Sequence changes in a minibinder against a DUF3892 protein

The target is a DUF3892 domain-containing protein from Paraburkholderia, with this sequence: MPRYQVTCITLTGGVRTHQHIATIGFSNGVRWTRQQGVDFLRLAGNSLYIADRQGTVEINVVNDIPPYLRTRADGRYTDNLLALPACGSEL

The binder is a helical minibinder of 93 residues, which starts as: SRKKRKKEVKRIFTSFLSLQAMENPTTKEVRRAFRTVRRLRRYMTRRMRRKKRRAKRLLKKKGVKSKEFKKALRKFLADMVRLAGRIIKALSQ

Predicted starting complex, target first:
Amino acid sequence: MPRYQVTCITLTGGVRTHQHIATIGFSNGVRWTRQQGVDFLRLAGNSLYIADRQGTVEINVVNDIPPYLRTRADGRYTDNLLALPACGSEL
Amino acid sequence: SRKKRKKEVKRIFTSFLSLQAMENPTTKEVRRAFRTVRRLRRYMTRRMRRKKRRAKRLLKKKGVKSKEFKKALRKFLADMVRLAGRIIKALSQ
Repeated sequence: MPRYQVTCITLTGGVRTHQHIATIGFSNGVRWTRQQGVDFLRLAGNSLYIADRQGTVEINVVNDIPPYLRTRADGRYTDNLLALPACGSEL
Repeated sequence: SRKKRKKEVKRIFTSFLSLQAMENPTTKEVRRAFRTVRRLRRYMTRRMRRKKRRAKRLLKKKGVKSKEFKKALRKFLADMVRLAGRIIKALSQ
């Protein structure tokens, strides 16, 4: 079951909202676009998560136009994904 | 059928994304990806094929853990993800 931790995000423009998350990043320096994250999660058995001091929180697709990514816990959307640091060097 | 081919390319797409997200892929996992790439060979440009050859050469010469191989693999997988994405989009129209 493919399951990977997202460790950083980048945003489009200066507005810090889930809809403006342009990329998600992994510890090895790879970045996916928002659409790549959406496409990955829409395939059965795939998961993405973040980890914080409290444990793991799952990332879900919000089926809006366009679709975007948001964490979800206990049946509610949460803001944990926006709390991730900005992705650093592209290398 | 278009639906069957689209499903197959989506599985291929996911395998490339998974390999990208792996912290430390094994030689077996990389070789599996190279075999999977053959299913897209007719859509690949000469530049993409050159990147494949470079990654394969560096795997053999420097090993799976080398910085040189990891960099070449990253570049090649980026091309493959984009290629698979374009094919999926074309099959959706």

The site on the target spans strand residues, including Tyr4, Phe26, Val30 and Trp32, a loop carrying Ser27 and Asn28, and a helix carrying Gln36, Asp39 and Phe40, with Leu43 just beyond. The starting binder meets it with helix 1, the following loop and part of helix 4.

All structures and binding effects described here are computed predictions, and none has been measured. Each mutant is made from, and compared with, the best design so far, called the parent sequence. Changes always refer to binder residues.

1. How does E23D affect this binder compared with the parent sequence? It probably matches the parent. Binder Glu23, in the loop after helix 1, hydrogen bonds to target Ser27, and the shorter aspartate keeps both that bond and the negative charge. Elsewhere, binder Thr14 loses contact with target Leu43 at little apparent cost. The change is not kept.

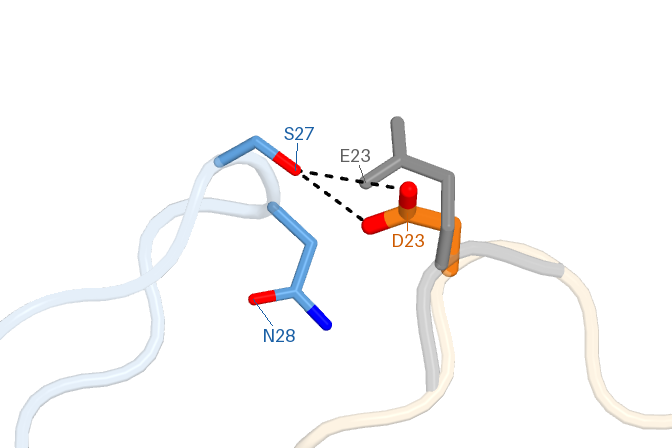
E23D beside target Ser27 and Asn28, with the old side chain in gray, the new one in orange and target residues in blue. Here and below, any dashes link polar atoms that lie close in one sampled model; only those that persist from model to model count as bonds in the text.

2. Does S18T improve binding to the target? No, it is predicted to make binding worse. Binder Ser18, in helix 1, rests against target Tyr4 and hydrogen bonds to it through both backbone and side chain. Threonine retains a hydroxyl, yet the mutant cannot be placed reliably on the target. Its extra methyl group may crowd a close fit, and Ser18 stays.

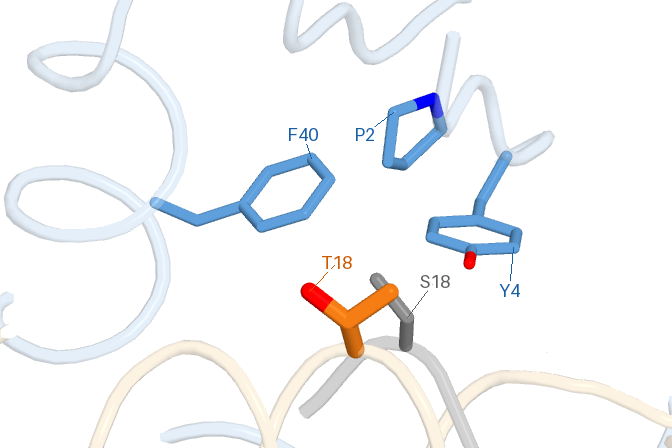
S18T with target Pro2, Tyr4 and Phe40.

3. Suppose L17R/A21V were present. Would this become a poorer binder? Yes, a poorer one is predicted, with no dependable binding arrangement. In the parent's helix 1, Leu17 lies against target Trp32 and Phe40, and Ala21 against target Tyr4 and Phe26. Arginine would bring charge into this aromatic patch, while valine needs more room than alanine. Either could be responsible, and neither is kept.

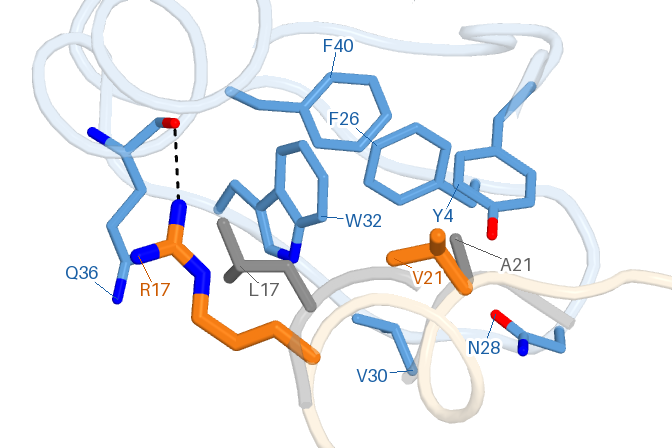
L17R/A21V among target Tyr4, Phe26, Trp32, Gln36 and Phe40.

4. How does the Q20E/V81E mutant compare with the parent sequence? It probably underperforms it. Binder Gln20, in helix 1, contacts target Val30 and hydrogen bonds to target Trp32 and, through its backbone, Asn28. Binder Val81, in helix 4, only grazes target Gln36. The mutant's position is uncertain, but two new carboxylates may be costly to shield from water. Their effects cannot be separated, and both are dropped.

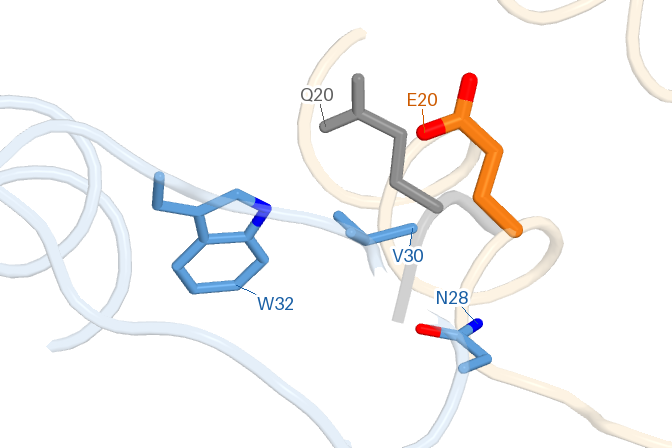
Q20E with target Asn28, Val30 and Trp32.

5. Does Q20H/A21Y improve binding? No, predicted binding worsens, and no trustworthy complex emerges. Histidine may not reproduce the hydrogen bond from binder Gln20 to target Trp32. Tyrosine puts a large ring where binder Ala21 fits just a methyl group against target Tyr4 and Phe26, so crowding is also plausible. The parent sequence stands.

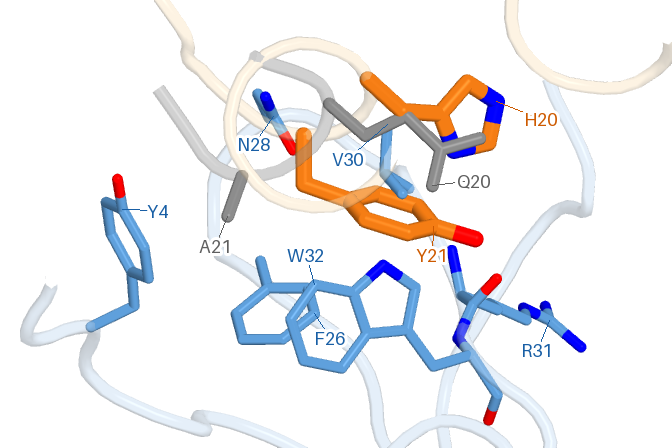
Q20H/A21Y laid onto the parent's pose, near target Tyr4, Phe26, Val30 and Trp32.

6. Suppose the binder carried S18L/E23T. Would it bind more poorly? Yes, it is expected to. Leucine removes the hydroxyl that binder Ser18 offers target Tyr4 and adds bulk, while threonine may not reach target Ser27 as binder Glu23 does. These remain inferences, since the mutant has no well-defined placement. Neither change is carried forward.

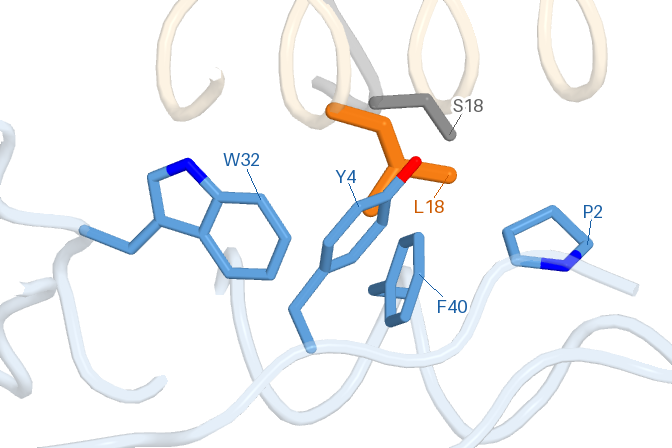
S18L overlaid on the parent's pose, with target Pro2, Tyr4, Trp32 and Phe40.

7. What does L17M/M22H do relative to the parent sequence? It probably weakens binding. Methionine is still nonpolar, but is more flexible than binder Leu17 and may fit target Trp32 and Phe40 less snugly. Binder Met22, in the loop, bonds to target Asn28 through its backbone, which histidine could in principle do too. With no reliable model of the bound mutant, the cause stays open, and both changes are set aside.

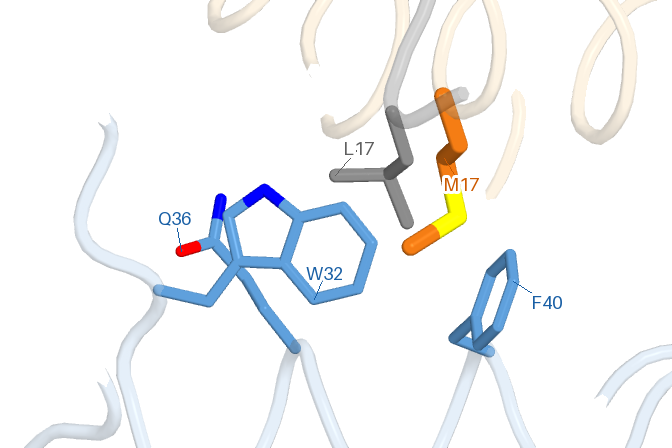
L17M beside target Trp32, Gln36 and Phe40.

8. Does T14V improve binding to the target? Yes, the predicted gain is large. Binder Thr14, in helix 1, sits against target Phe40 and Leu43. Valine keeps both contacts, and binder Leu17 gains one with target Gln36. Valine has nearly the shape of threonine, with a methyl in place of the hydroxyl, so it likely suits these nonpolar neighbors by sparing the cost of burying a polar group. This mutant becomes the parent sequence.

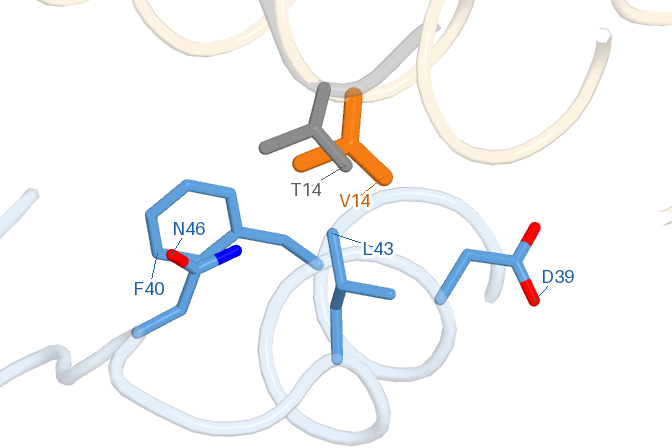
T14V with target Asp39, Phe40, Leu43 and Asn46.

9. Suppose Q20M were present. Would the binder become poorer? Yes, according to the prediction. Methionine preserves the backbone bond to target Asn28 and the contact with target Val30, but gives up glutamine's hydrogen bond to target Trp32. Binder Glu23 also loses its bond to target Ser27, and binder Arg74 trades its bond to the Asn28 backbone for simple packing. These polar losses may explain the decline in this parent, which keeps Gln20.

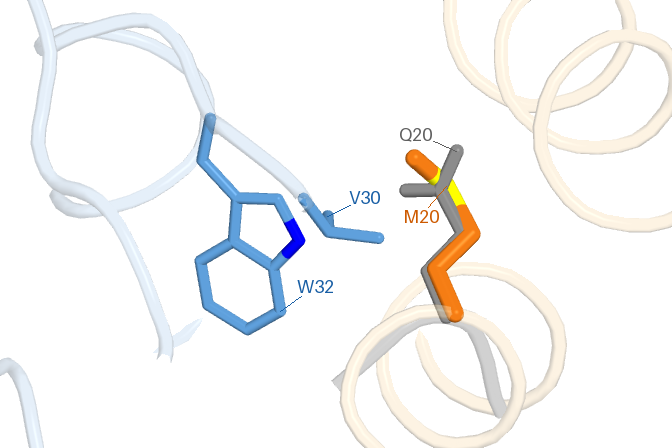
Q20M next to target Val30 and Trp32.

10. How does Q20M/V81A fare against the parent sequence? It probably falls far short. The same hydrogen bonds disappear as with Q20M alone, although binder Phe13 gains contact with target Gln36. Because the decline is steeper, V81A appears to add a penalty. Both valine and alanine merely brush target Gln36, so that contact does not explain it. The pair is discarded.

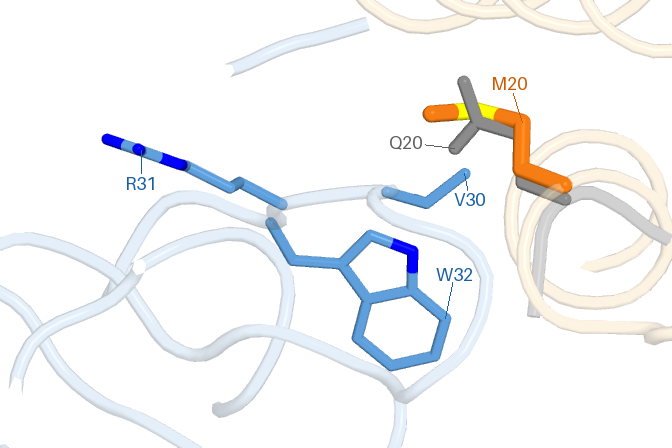
Q20M with target Val30, Arg31 and Trp32.

11. Does R32E/R74K improve binding? No, computed binding is worse. Binder Arg74, in helix 4, hydrogen bonds to the backbone of target Asn28, whereas lysine only skims target Gly29 and Leu91. Binder position 32, in helix 2, has no lasting target contact with either side chain. Losing arginine's reach at 74 may matter, but the charge reversal at 32 could act indirectly. Neither is kept.

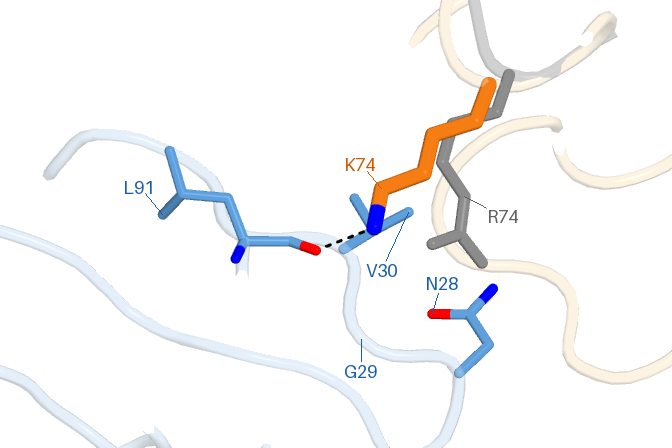
R74K near target Asn28, Gly29, Val30 and Leu91.

12. Suppose M22L/E23D were introduced. Would this be a poorer binder? Yes, a far poorer one is predicted. Both loop positions keep their target partners, Tyr4 and Asn28 for residue 22 and Ser27 for residue 23, but binder Ala21 loses contact with target Phe26. Since E23D alone is about neutral in the earlier parent, leucine or the combination may be shifting the end of helix 1. The parent sequence is unchanged.

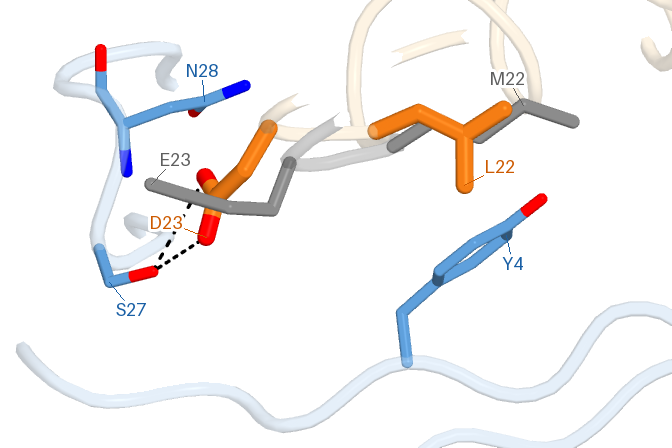
M22L/E23D with target Tyr4, Ser27 and Asn28.

13. How does K75R affect the binder compared with the parent sequence? The two probably bind about equally. Although binder position 75 adjoins Arg74 in helix 4, neither lysine nor arginine there engages the target consistently. The swap also preserves the positive charge, which fits a neutral result. Lys75 stays.

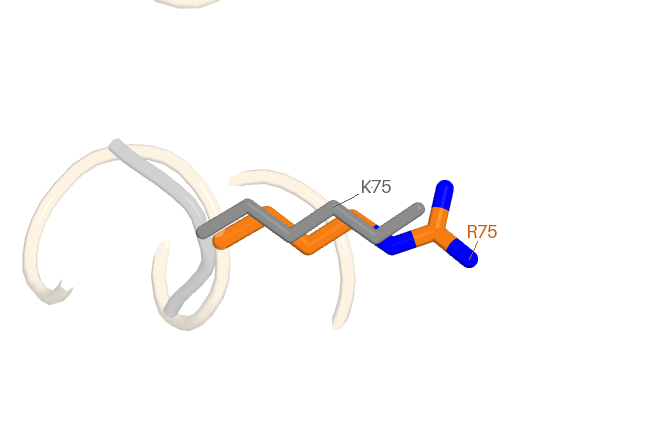
K75R, with no target residue close enough to be drawn.

14. Does V14E/M22E improve binding to the target? No, it is predicted to make binding far worse. Binder Glu14 still touches target Leu43 and gains a hydrogen bond to target Asn46, but leaves Phe40. Binder Glu22 keeps its backbone bond to target Asn28 but loses methionine's contact with target Tyr4. Asn28 also gains a bond from binder Ala21 and loses one from binder Arg74. The new polar contacts apparently cannot repay the lost packing against aromatic rings, and both changes are dropped.

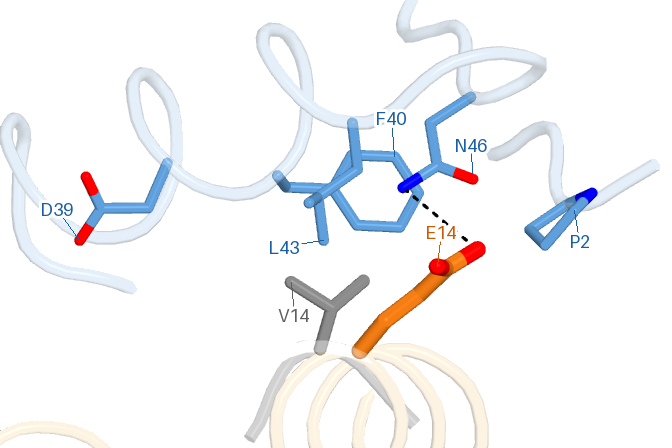
V14E among target Pro2, Asp39, Phe40, Leu43 and Asn46.

15. Suppose A21W were present. Would binding suffer? Yes, the expected loss is large. In the current parent, binder Ala21 nestles among target Tyr4, Phe26 and Trp32. Tryptophan is probably too big for a space that a methyl group fills, however well its chemistry seems to suit aromatic neighbors. The mutant finds no convincing fit and is not kept.

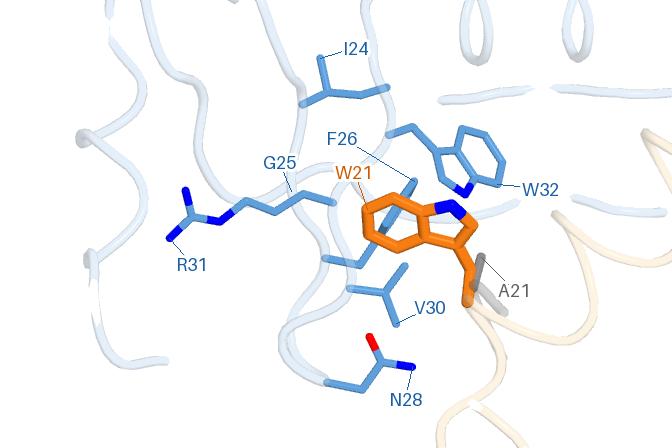
A21W superimposed on the parent's pose, near target Ile24, Phe26, Asn28, Val30 and Trp32.

16. How does A21S compare with the parent sequence? It probably binds far less well, and its placement is again uncertain. Serine is only slightly larger than alanine, but would bring a hydroxyl among target Tyr4, Phe26 and Trp32. Together with A21W, this suggests that the position needs a side chain that is both small and nonpolar. Binder Ala21 remains.

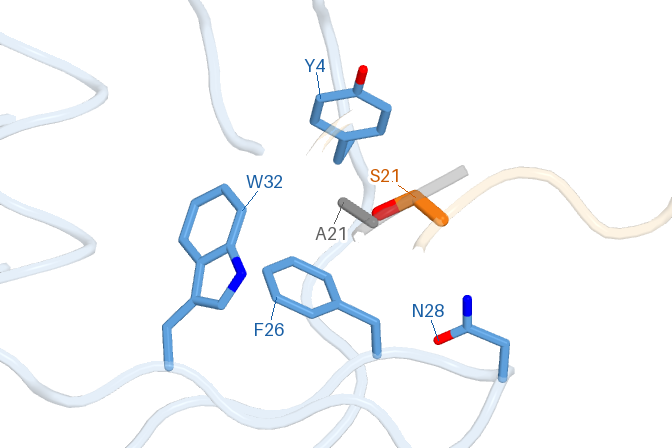
A21S with target Tyr4, Phe26, Asn28 and Trp32.

17. Does F13L/L59F improve binding? Yes, predicted binding improves greatly. Binder Phe13, in helix 1, presses against target Asp39, which the smaller leucine hardly reaches. Binder position 59, in helix 3, makes no sustained target contact before or after. Removing a ring beside a carboxylate might help, as might altered packing within the binder, but the contacts do not explain the gain and neither change is tested alone. Both enter the parent sequence.

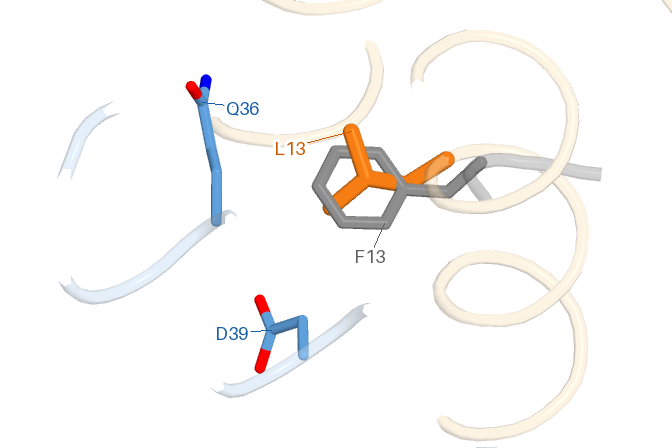
F13L beside target Gln36 and Asp39.

18. Suppose K75R were added to this new parent. Would it become a poorer binder? No, it is predicted to be about as good as before. Binder position 75 still has no steady partner on the target, so exchanging one positive side chain for another probably leaves the interface much as it is. The change is not adopted.

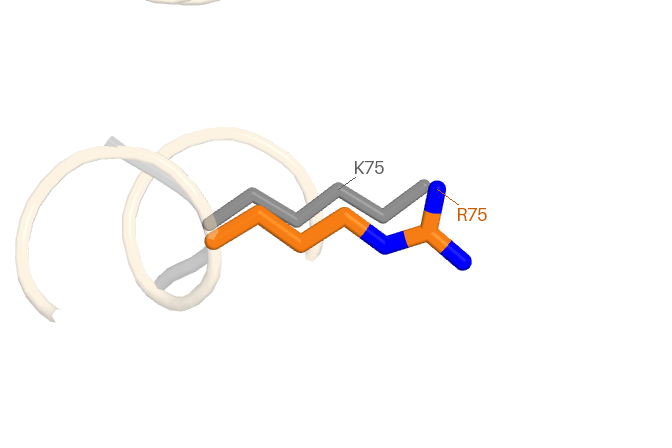
K75R on the binder, with no target residue near enough to show.

19. How does K10H/Q20M affect this binder compared with the parent sequence? It probably outperforms the parent. Binder Lys10, in helix 1, only grazes target Asp39, whereas histidine hydrogen bonds to that residue's backbone and lies against target Asp39, Arg42 and Leu43. Binder Met20 again lacks the bond to target Trp32. Binder Arg74 exchanges its hydrogen bond for packing with target Asn28 and Val30, and binder Val81 settles against target Gln36. Since Q20M alone is unfavorable in an earlier parent, histidine's contacts are a plausible explanation, but only the pair is tested here. Both changes are kept.

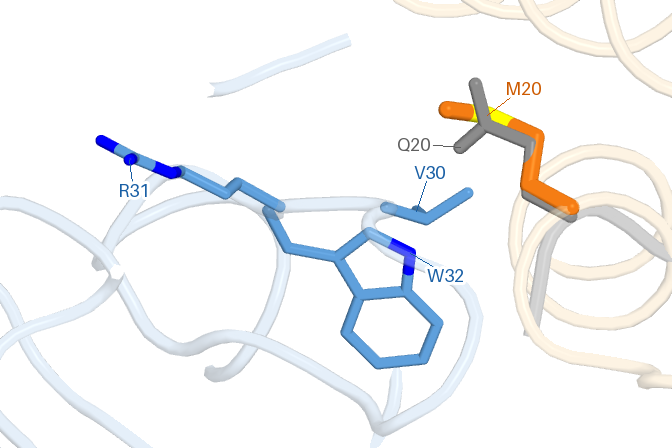
Q20M alongside target Val30, Arg31 and Trp32.

The best design overall carries K10H/F13L/T14V/Q20M/L59F. It is predicted to bind far better than the starting design, with a confidently modelled interface, and its sequence is: SRKKRKKEVHRILVSFLSLMAMENPTTKEVRRAFRTVRRLRRYMTRRMRRKKRRAKRLFKKKGVKSKEFKKALRKFLADMVRLAGRIIKALSQ

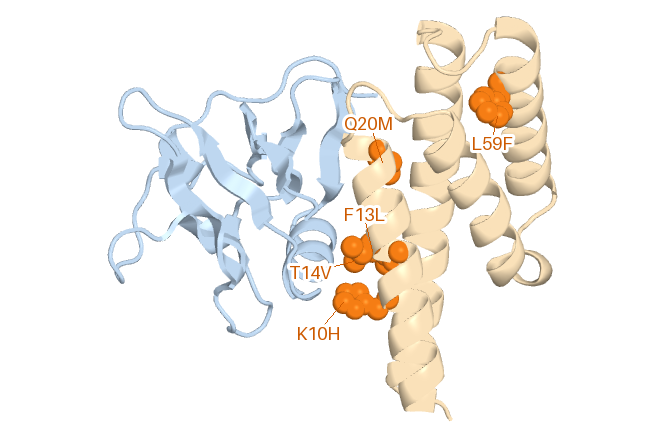
The whole final complex, with the target in pale blue, the binder in pale orange and side chains that differ from the start as orange spheres.

Against this target, the predictions favor a closely fitting, largely nonpolar face on binder helix 1. The clearest preferences are valine at 14 against target Phe40 and Leu43, alanine at 21 among target Tyr4, Phe26 and Trp32, and a small serine at 18 beside target Tyr4. Binder Leu17 covers target Trp32 and Gln36, though its replacements are tested only in pairs.

Around this core, the binder backbone at 20 to 22 hydrogen bonds to target Asn28, and binder Met22 rests on target Tyr4. From helix 4, Arg74 meets target Asn28, Val30 and Leu91, and Val81 meets target Gln36. Histidine at 10, reaching the target helix, is favored together with methionine at 20, while glutamine is preferred at 20 when lysine occupies 10. Binder Leu13 and Phe59 are likewise supported only as a pair.

The predictions argue against bulk or polarity at 21, larger side chains at 18, and combinations that put charge on the nonpolar face or shorten the side chains at 74 or 81. They favor preserving the snug packing against the target's aromatic rings, even when a change offers a new hydrogen bond in exchange.